Designing an antibody Fv against ethylene-overproduction protein 1-like

Target, from Pentapetalae: MDDHKEAEAIAELTKVISFKPDLQLLHLRAASYDSMGDLTSTIRDCEAALCLDSSHTDTLDLYQKVQQRAKEQLPT

Starting Fv, numbered sequentially along each chain: VH: QVHLEESGGGLVKPGGSLRLSCVASGFYFELFWMSWIRQAPGKGLEWLSYINVLENTTSNADSMKGRFTISRDNARSSLYLQVHSLRVEDTAVYYCARTQPIPPIRSMALSHWGQGTLVTVSS VL: QSALTQPPSASGTPGQRVTISCSGSSSNIGAYDVHWYQQLPGTAPKLLIYSNDKRPSGVPDRFSGSRSGTSASLAISGLRSEDEADYYCAAWDKSLKTGVFGTGTKVTVL

Structure prediction before any mutation:
Amino acid sequence: MDDHKEAEAIAELTKVISFKPDLQLLHLRAASYDSMGDLTSTIRDCEAALCLDSSHTDTLDLYQKVQQRAKEQLPT
Amino acid sequence: QVHLEESGGGLVKPGGSLRLSCVASGFYFELFWMSWIRQAPGKGLEWLSYINVLENTTSNADSMKGRFTISRDNARSSLYLQVHSLRVEDTAVYYCARTQPIPPIRSMALSHWGQGTLVTVSS
Amino acid sequence: QSALTQPPSASGTPGQRVTISCSGSSSNIGAYDVHWYQQLPGTAPKLLIYSNDKRPSGVPDRFSGSRSGTSASLAISGLRSEDEADYYCAAWDKSLKTGVFGTGTKVTVL
Repeated sequence: MDDHKEAEAIAELTKVISFKPDLQLLHLRAASYDSMGDLTSTIRDCEAALCLDSSHTDTLDLYQKVQQRAKEQLPT
Repeated sequence: QVHLEESGGGLVKPGGSLRLSCVASGFYFELFWMSWIRQAPGKGLEWLSYINVLENTTSNADSMKGRFTISRDNARSSLYLQVHSLRVEDTAVYYCARTQPIPPIRSMALSHWGQGTLVTVSS
Repeated sequence: QSALTQPPSASGTPGQRVTISCSGSSSNIGAYDVHWYQQLPGTAPKLLIYSNDKRPSGVPDRFSGSRSGTSASLAISGLRSEDEADYYCAAWDKSLKTGVFGTGTKVTVL
């Protein structure tokens, strides 16, 4: 999904998530943020999803990947 | 270089209060869990509390007894521990640590530690 | 009592192998990974071994860990004087809903 489609998807997911948090929707928003390189938003949505289901495999895999990237980032 | 520096310790009387601080540098603070650990003189380590990136916290209710509150300020890269109703047994070195939750959640490694700040509770 | 029990001390001469046990239960080591911390005299602890047997960057390969059943072990091969320190195991405990540390082991180099 390209960046324009990802931003549109995030806007739609955010509307639904705001009314009712949902594991699958939070994971999808995390994946969309990840595709855009938004590390902070990815980690936050992964953690929110894991609060709902701490064993959700796809979210754990994404979370582990982005945690590794977080460790590699250096502040300016 | 990941660096953590605690401050705010000192001598207080029983019943007193302190606010401990931990300032982080060398990493994006807001992306990591953080923990407080303490060590009484000549004793072992005690995990007091942790805080995730959503600022949800878990504490041992018996050891905290509603007297300790963990918080963070991501804009200032700072972690805090507010301690109330201090007792002589709260005398310890207090450490902050960067916490890595290893999947599945709750397999938490304390990857980097500060130098500690000493809290002495005495009449 | 502590959820994770270690021997209070261990000793060896330079070059020897020293092992430190960590005894837990099904609520902690039986279900979750073990981490090990080294605390040199007068210093803060540092992460020595994580996820049972993995070494962070900068930790020599003479330090190794293992986990089996409800117990874990840290081994120091080729013991050196700088290894004289306190060593703590740690794990999550699902019954207590917190991380727990072992009772600690003081390693002395003779």

All structures and binding outcomes here are computed predictions, not measurements.

Problem: Heavy-chain L31 rests on target L39, T40, I43 and A70, W33 hydrogen-bonds to target E47, and R98 grazes target K71. Is weaker binding predicted after L31→V, W33→K and R98→Y?

Solution: Yes, much weaker binding is predicted, with no reliable pose. Lysine could pair with target E47, but charge may not replace tryptophan's broad ring. The edits are not separated.

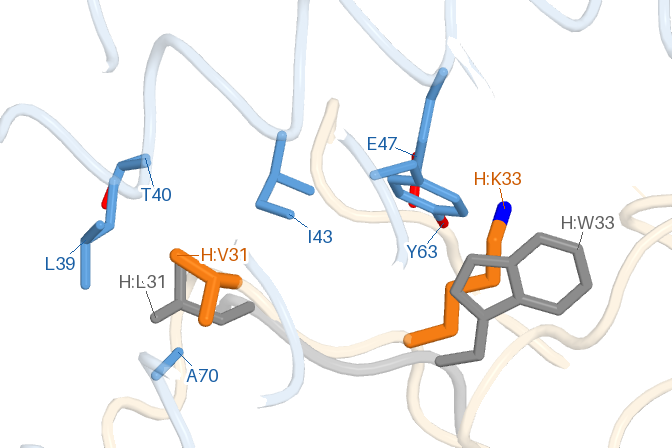
Heavy-chain L31→V and W33→K near target L39, T40, I43 and E47, with old side chains gray, new ones orange and target residues blue. The close-ups each come from a single predicted structure, whose polar contacts are dashed; the text goes by what most predictions agree on, which may be fewer bonds.

Problem: Heavy-chain Y28 lies against target Q73, L74 and P75, and W33 against E47. Would Y28→N with W33→I improve our hit?

Solution: No, a large setback is predicted, and the pose is uncertain. Removing both aromatic rings probably costs packing.

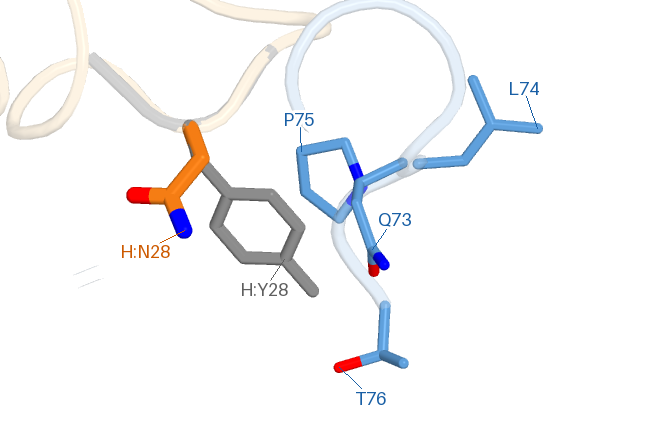
Heavy-chain Y28→N, overlaid on the parent's pose, near target Q73, L74 and P75.

Problem: Heavy-chain L31 sits in the target's L39/I43 patch, and L54 touches target R44, E47 and A48. Suppose someone swaps in L31→F and L54→H. Is that an upgrade?

Solution: No, a steep predicted downgrade, without a dependable pose. Phenylalanine may crowd the patch, though histidine could also be responsible.

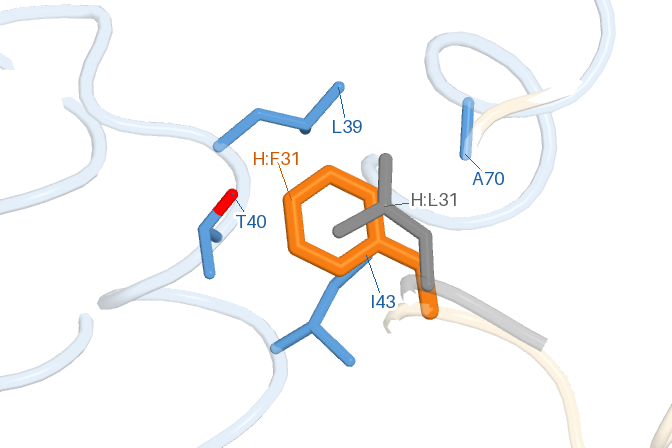
Heavy-chain L31→F, overlaid on the parent's pose, near target L39, T40, I43 and A70.

Problem: Heavy-chain G26 brushes target L74 and P75, and N52 brushes target E47. Is G26→A with N52→D an improvement over the parent?

Solution: No, it is a predicted step backward, with an uncertain pose. Aspartate may repel the negatively charged target E47.

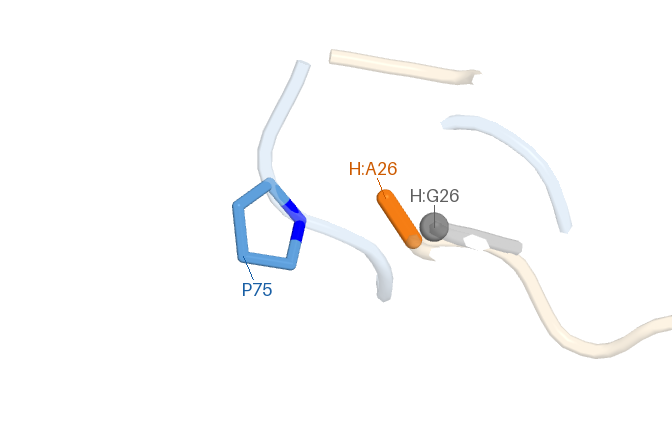
Heavy-chain G26→A near target P75.

Problem: Heavy-chain F29 makes no lasting target contact. P101 touches target Y63 and hydrogen-bonds through its backbone to Q67, while I105 touches target L50 and Y63. Are F29→I, P101→V and I105→L worth it?

Solution: Probably, yes. A large gain in binding is predicted, and this design becomes the parent. Heavy-chain V101 keeps proline's contacts, L105 adds target E47, and I29 stays off the target. The loops may settle better, but no single edit can be credited.

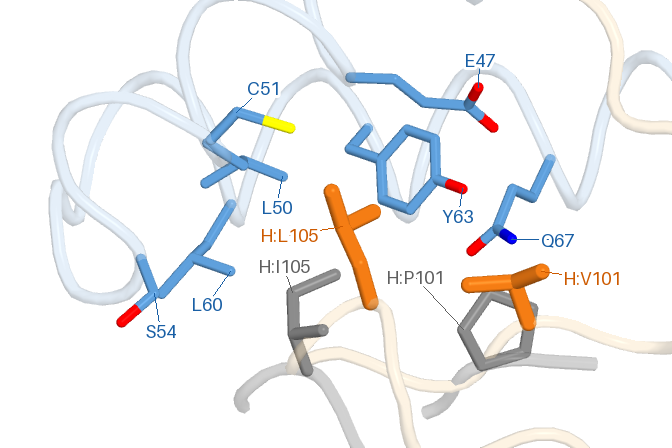
Heavy-chain I105→L and P101→V near target E47, L50, Y63 and Q67.

Problem: Heavy-chain L31 now also reaches target Q73, while E55 has no steady contact. Is weaker binding expected with L31→M and E55→M?

Solution: Yes, far weaker binding is expected, and no clear pose emerges. Methionine is also hydrophobic, so the L39/I43 patch may favor leucine's particular shape.

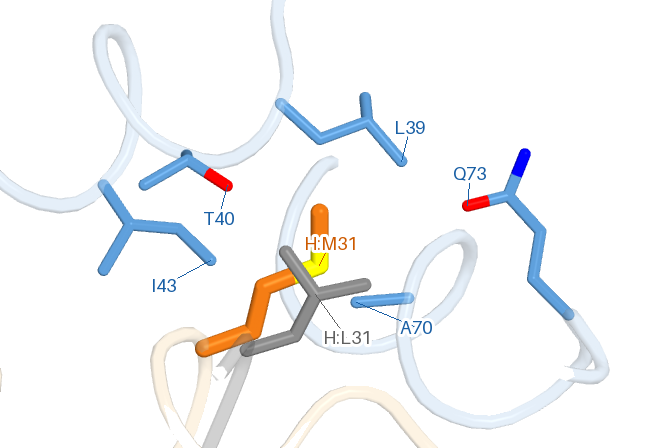
Heavy-chain L31→M near target L39, T40, I43, A70 and Q73.

Problem: Heavy-chain L31 occupies that patch, L54 touches target R44, and L105 meets target E47, L50 and Y63. Would L31→V, L54→M and L105→W improve our hit?

Solution: No, the prediction is a major setback with an unresolved pose. Valine may be too short, or tryptophan too bulky. Smaller, larger and more flexible replacements for heavy-chain L31 have all fared poorly, though always alongside other edits.

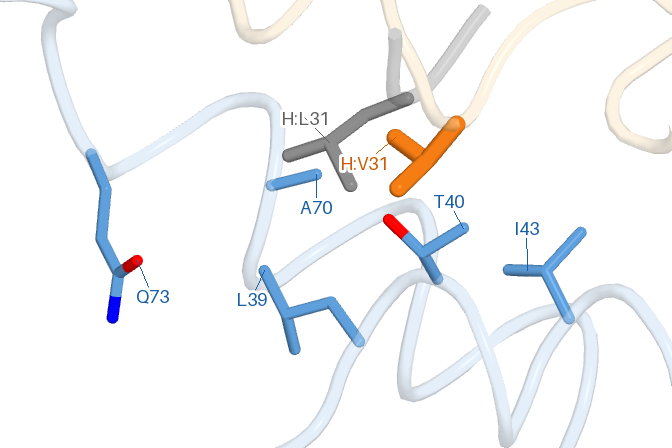
Heavy-chain L31→V near target L39, T40, I43, A70 and Q73.

Problem: Heavy-chain W33 packs against and hydrogen-bonds to target E47, while E55 stays clear of the target. Suppose we swap in W33→I and E55→S. An upgrade?

Solution: No, a severe downgrade is predicted, with no trustworthy pose. Isoleucine has neither a ring nor a side-chain hydrogen-bond donor, making the tryptophan's loss the likelier cause.

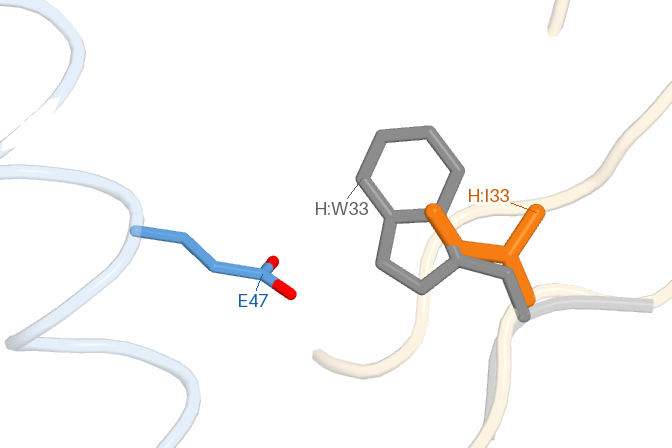
Heavy-chain W33→I, overlaid on the parent's pose, near target E47.

Problem: Heavy-chain G26 skims target Q73, L74 and P75, Y28 packs there, and Q100 hydrogen-bonds to target K71. Do G26→N, Y28→D and Q100→S improve on the parent?

Solution: No, they are a long step backward in predicted binding. Heavy-chain D28 only grazes target P75, and S100 only grazes K71, so the shorter side chains seem to lack reach. Heavy-chain E30 gains a hydrogen bond to target T40, and P104 packs against target S54, without making up the loss.

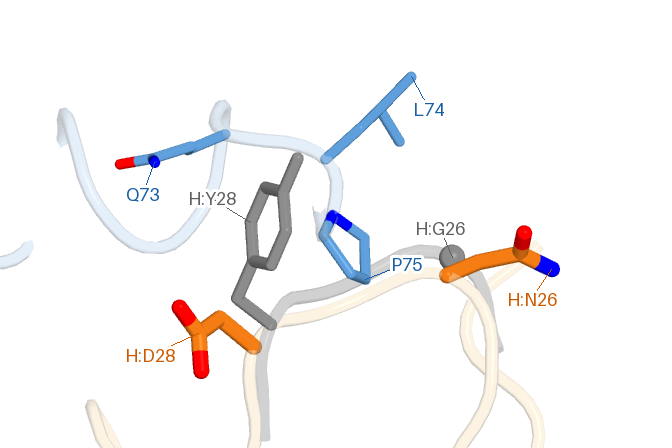
Heavy-chain Y28→D and G26→N near target Q73, L74 and P75.

Problem: Heavy-chain F27 brushes target Q73 and P75. V53 touches target I43 and V101 touches Y63, with backbone hydrogen bonds to R44 and Q67, respectively. Are F27→I, V53→N and V101→I worth making?

Solution: Probably not; binding is predicted to fall sharply, and the pose is doubtful. Polar asparagine may suit the target's nonpolar I43 poorly.

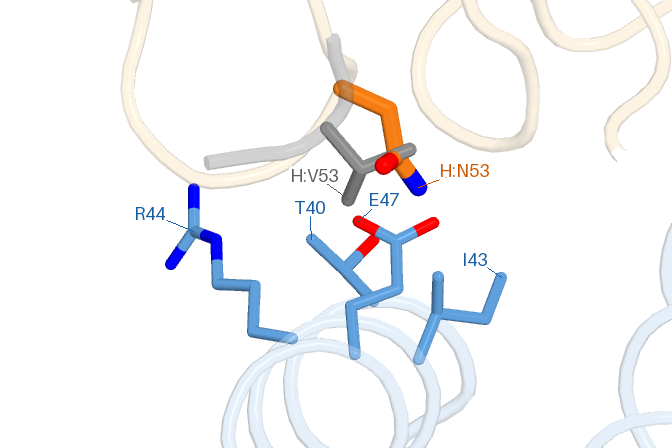
Heavy-chain V53→N, overlaid on the parent's pose, near target I43, R44 and E47.

Problem: Heavy-chain F32 rests on target A70 and K71, V53 on I43, and L105 on E47, L50 and Y63. Would one anticipate a drop in predicted binding from F32→Y, V53→R and L105→V?

Solution: Yes, a steep drop is predicted, with no convincing pose. Arginine, like asparagine, brings polarity beside target I43, and it may also repel target R44. The other edits could contribute.

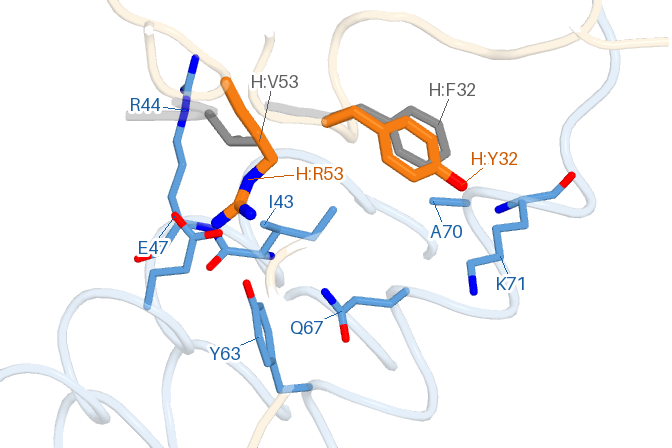
Heavy-chain V53→R and F32→Y, overlaid on the parent's pose, near target I43, R44, A70 and K71.

Problem: Heavy-chain Q100 hydrogen-bonds to target K71, and M108 has no persistent contact. Would Q100→E with M108→V improve our hit?

Solution: Yes, an improvement is predicted, and both edits join the parent. Heavy-chain E100 forms a salt bridge with target K71, while V108 stays off the target. Adding opposite charge at the same reach plausibly explains the gain, though that edit is not isolated.

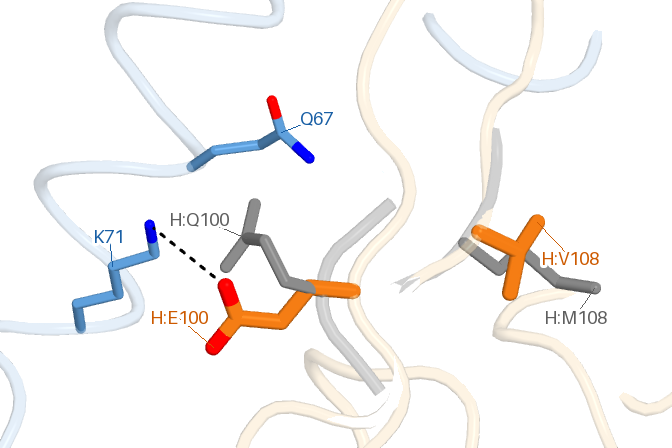
Heavy-chain Q100→E and M108→V near target Q67 and K71.

Problem: Heavy-chain I102 has no steady contact, and R106 grazes target C51. Suppose someone tries I102→L and R106→W. Is that an upgrade?

Solution: No, a predicted downgrade. Heavy-chain L102 stays clear, W106 packs against target L50, and the heavy-chain V53 and L54 backbones gain hydrogen bonds to target E47. These added contacts do not explain the decline.

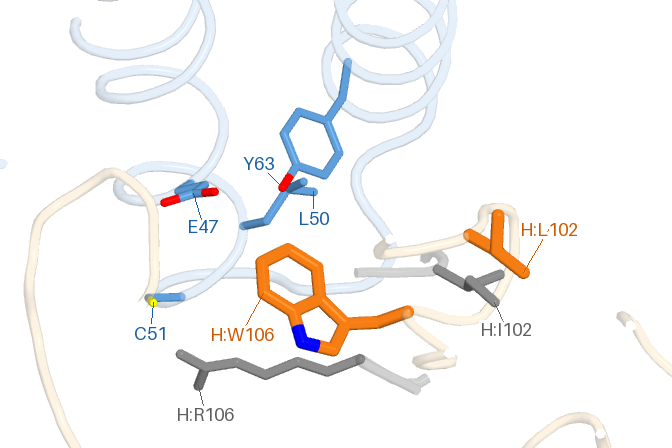
Heavy-chain R106→W and I102→L near target E47, L50, C51 and Y63.

Problem: Heavy-chain I29 and T57 and light-chain P56 all lack steady target contacts. Is the design with heavy-chain I29→F and T57→A plus light-chain P56→A an improvement?

Solution: No, it is a big predicted step backward. The new residues also stay off the target, yet heavy-chain V101 loses its backbone hydrogen bond to target Q67. The effect looks indirect, perhaps because isoleucine at heavy-chain 29 supports the loops' shape.

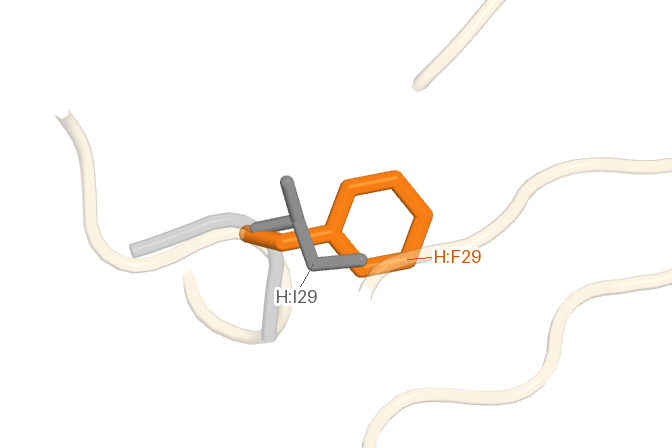
Heavy-chain I29→F, with no target residue close enough to draw.

Problem: Heavy-chain G26 skims target Q73 to P75, V101 hydrogen-bonds through its backbone to target Q67, and P104 brushes target S54 and L60. Are G26→R, V101→F and P104→D worth it?

Solution: Not for binding; little change is expected, and the parent stays. Heavy-chain F101 keeps the bond and adds packing against target E47 and Y63, R26 still only skims, and D104 loses contact. The effects may be small or may cancel.

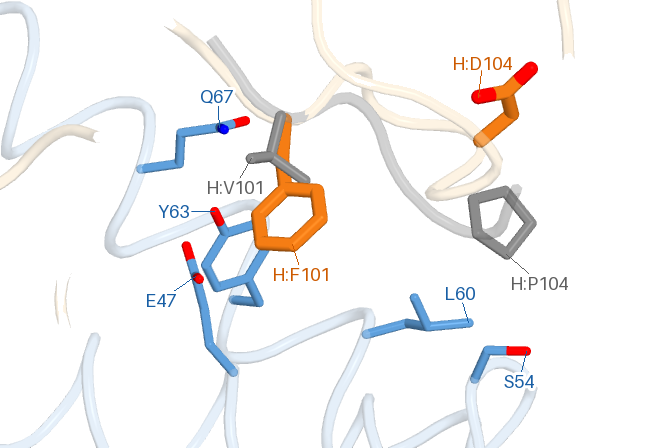
Heavy-chain V101→F and P104→D near target E47, S54, L60, Y63 and Q67.

Problem: Heavy-chain G26 skims target Q73 to P75, Y28 packs there, and E100 pairs with target K71. Is weaker binding expected after G26→Q, Y28→T and E100→Q?

Solution: Yes, much weaker binding is predicted. Heavy-chain T28 only brushes the target, Q100 touches K71 without a salt bridge, and W33 no longer packs against E47. Heavy-chain E30 gains a hydrogen bond to target T40 and P103 packs against target L50, but the lost ring and charge probably matter more.

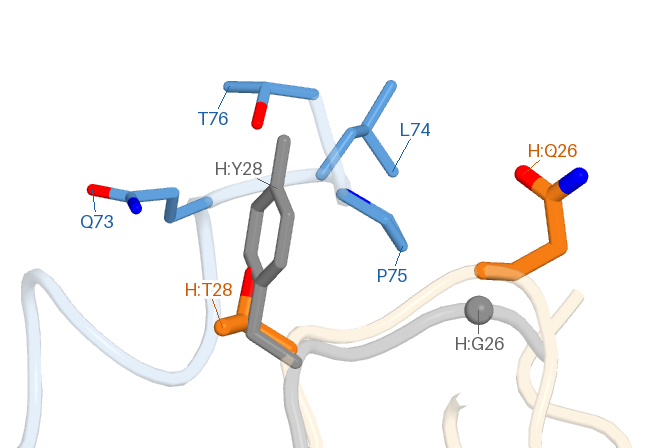
Heavy-chain Y28→T and G26→Q near target Q73, L74 and P75.

The best design carries heavy-chain F29→I, Q100→E, P101→V, I105→L and M108→V. It is predicted, in a confidently modelled complex, to bind far better than the start: VH: QVHLEESGGGLVKPGGSLRLSCVASGFYIELFWMSWIRQAPGKGLEWLSYINVLENTTSNADSMKGRFTISRDNARSSLYLQVHSLRVEDTAVYYCARTEVIPPLRSVALSHWGQGTLVTVSS VL: QSALTQPPSASGTPGQRVTISCSGSSSNIGAYDVHWYQQLPGTAPKLLIYSNDKRPSGVPDRFSGSRSGTSASLAISGLRSEDEADYYCAAWDKSLKTGVFGTGTKVTVL

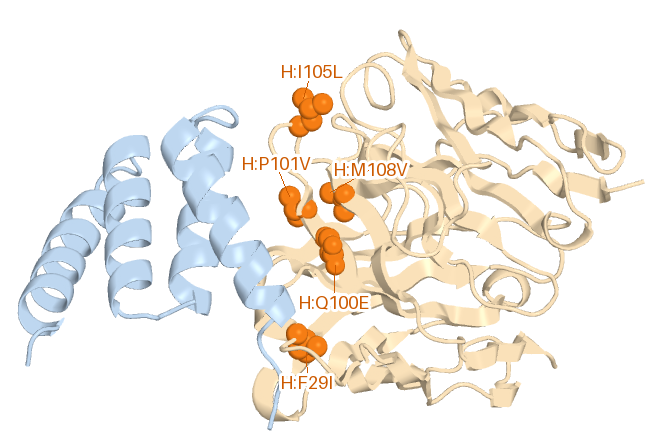
The final complex, with the target pale blue, the binder pale orange and side chains that differ from the start as orange spheres.

What does this target want? The predictions favor an interface carried by the heavy chain, with aromatic Y28 on the target's Q73 to P75 loop, leucine at 31 in the L39/I43 patch, and F32 against target A70 and K71. They favor W33 as a ring and hydrogen-bond donor for target E47, compact nonpolar V53 beside target I43, L54 against target R44, and negatively charged E100 facing target K71. Heavy-chain 101 appears to tolerate different nonpolar side chains, with its backbone bonded to target Q67, and I29 and L105 are worth retaining.

The predictions argue against small polar residues at heavy-chain 28, replacing L31 or W33, polar or charged residues at 53, and aspartate at 52 beside target E47. Because the edits come in groups, each single-position preference remains an inference.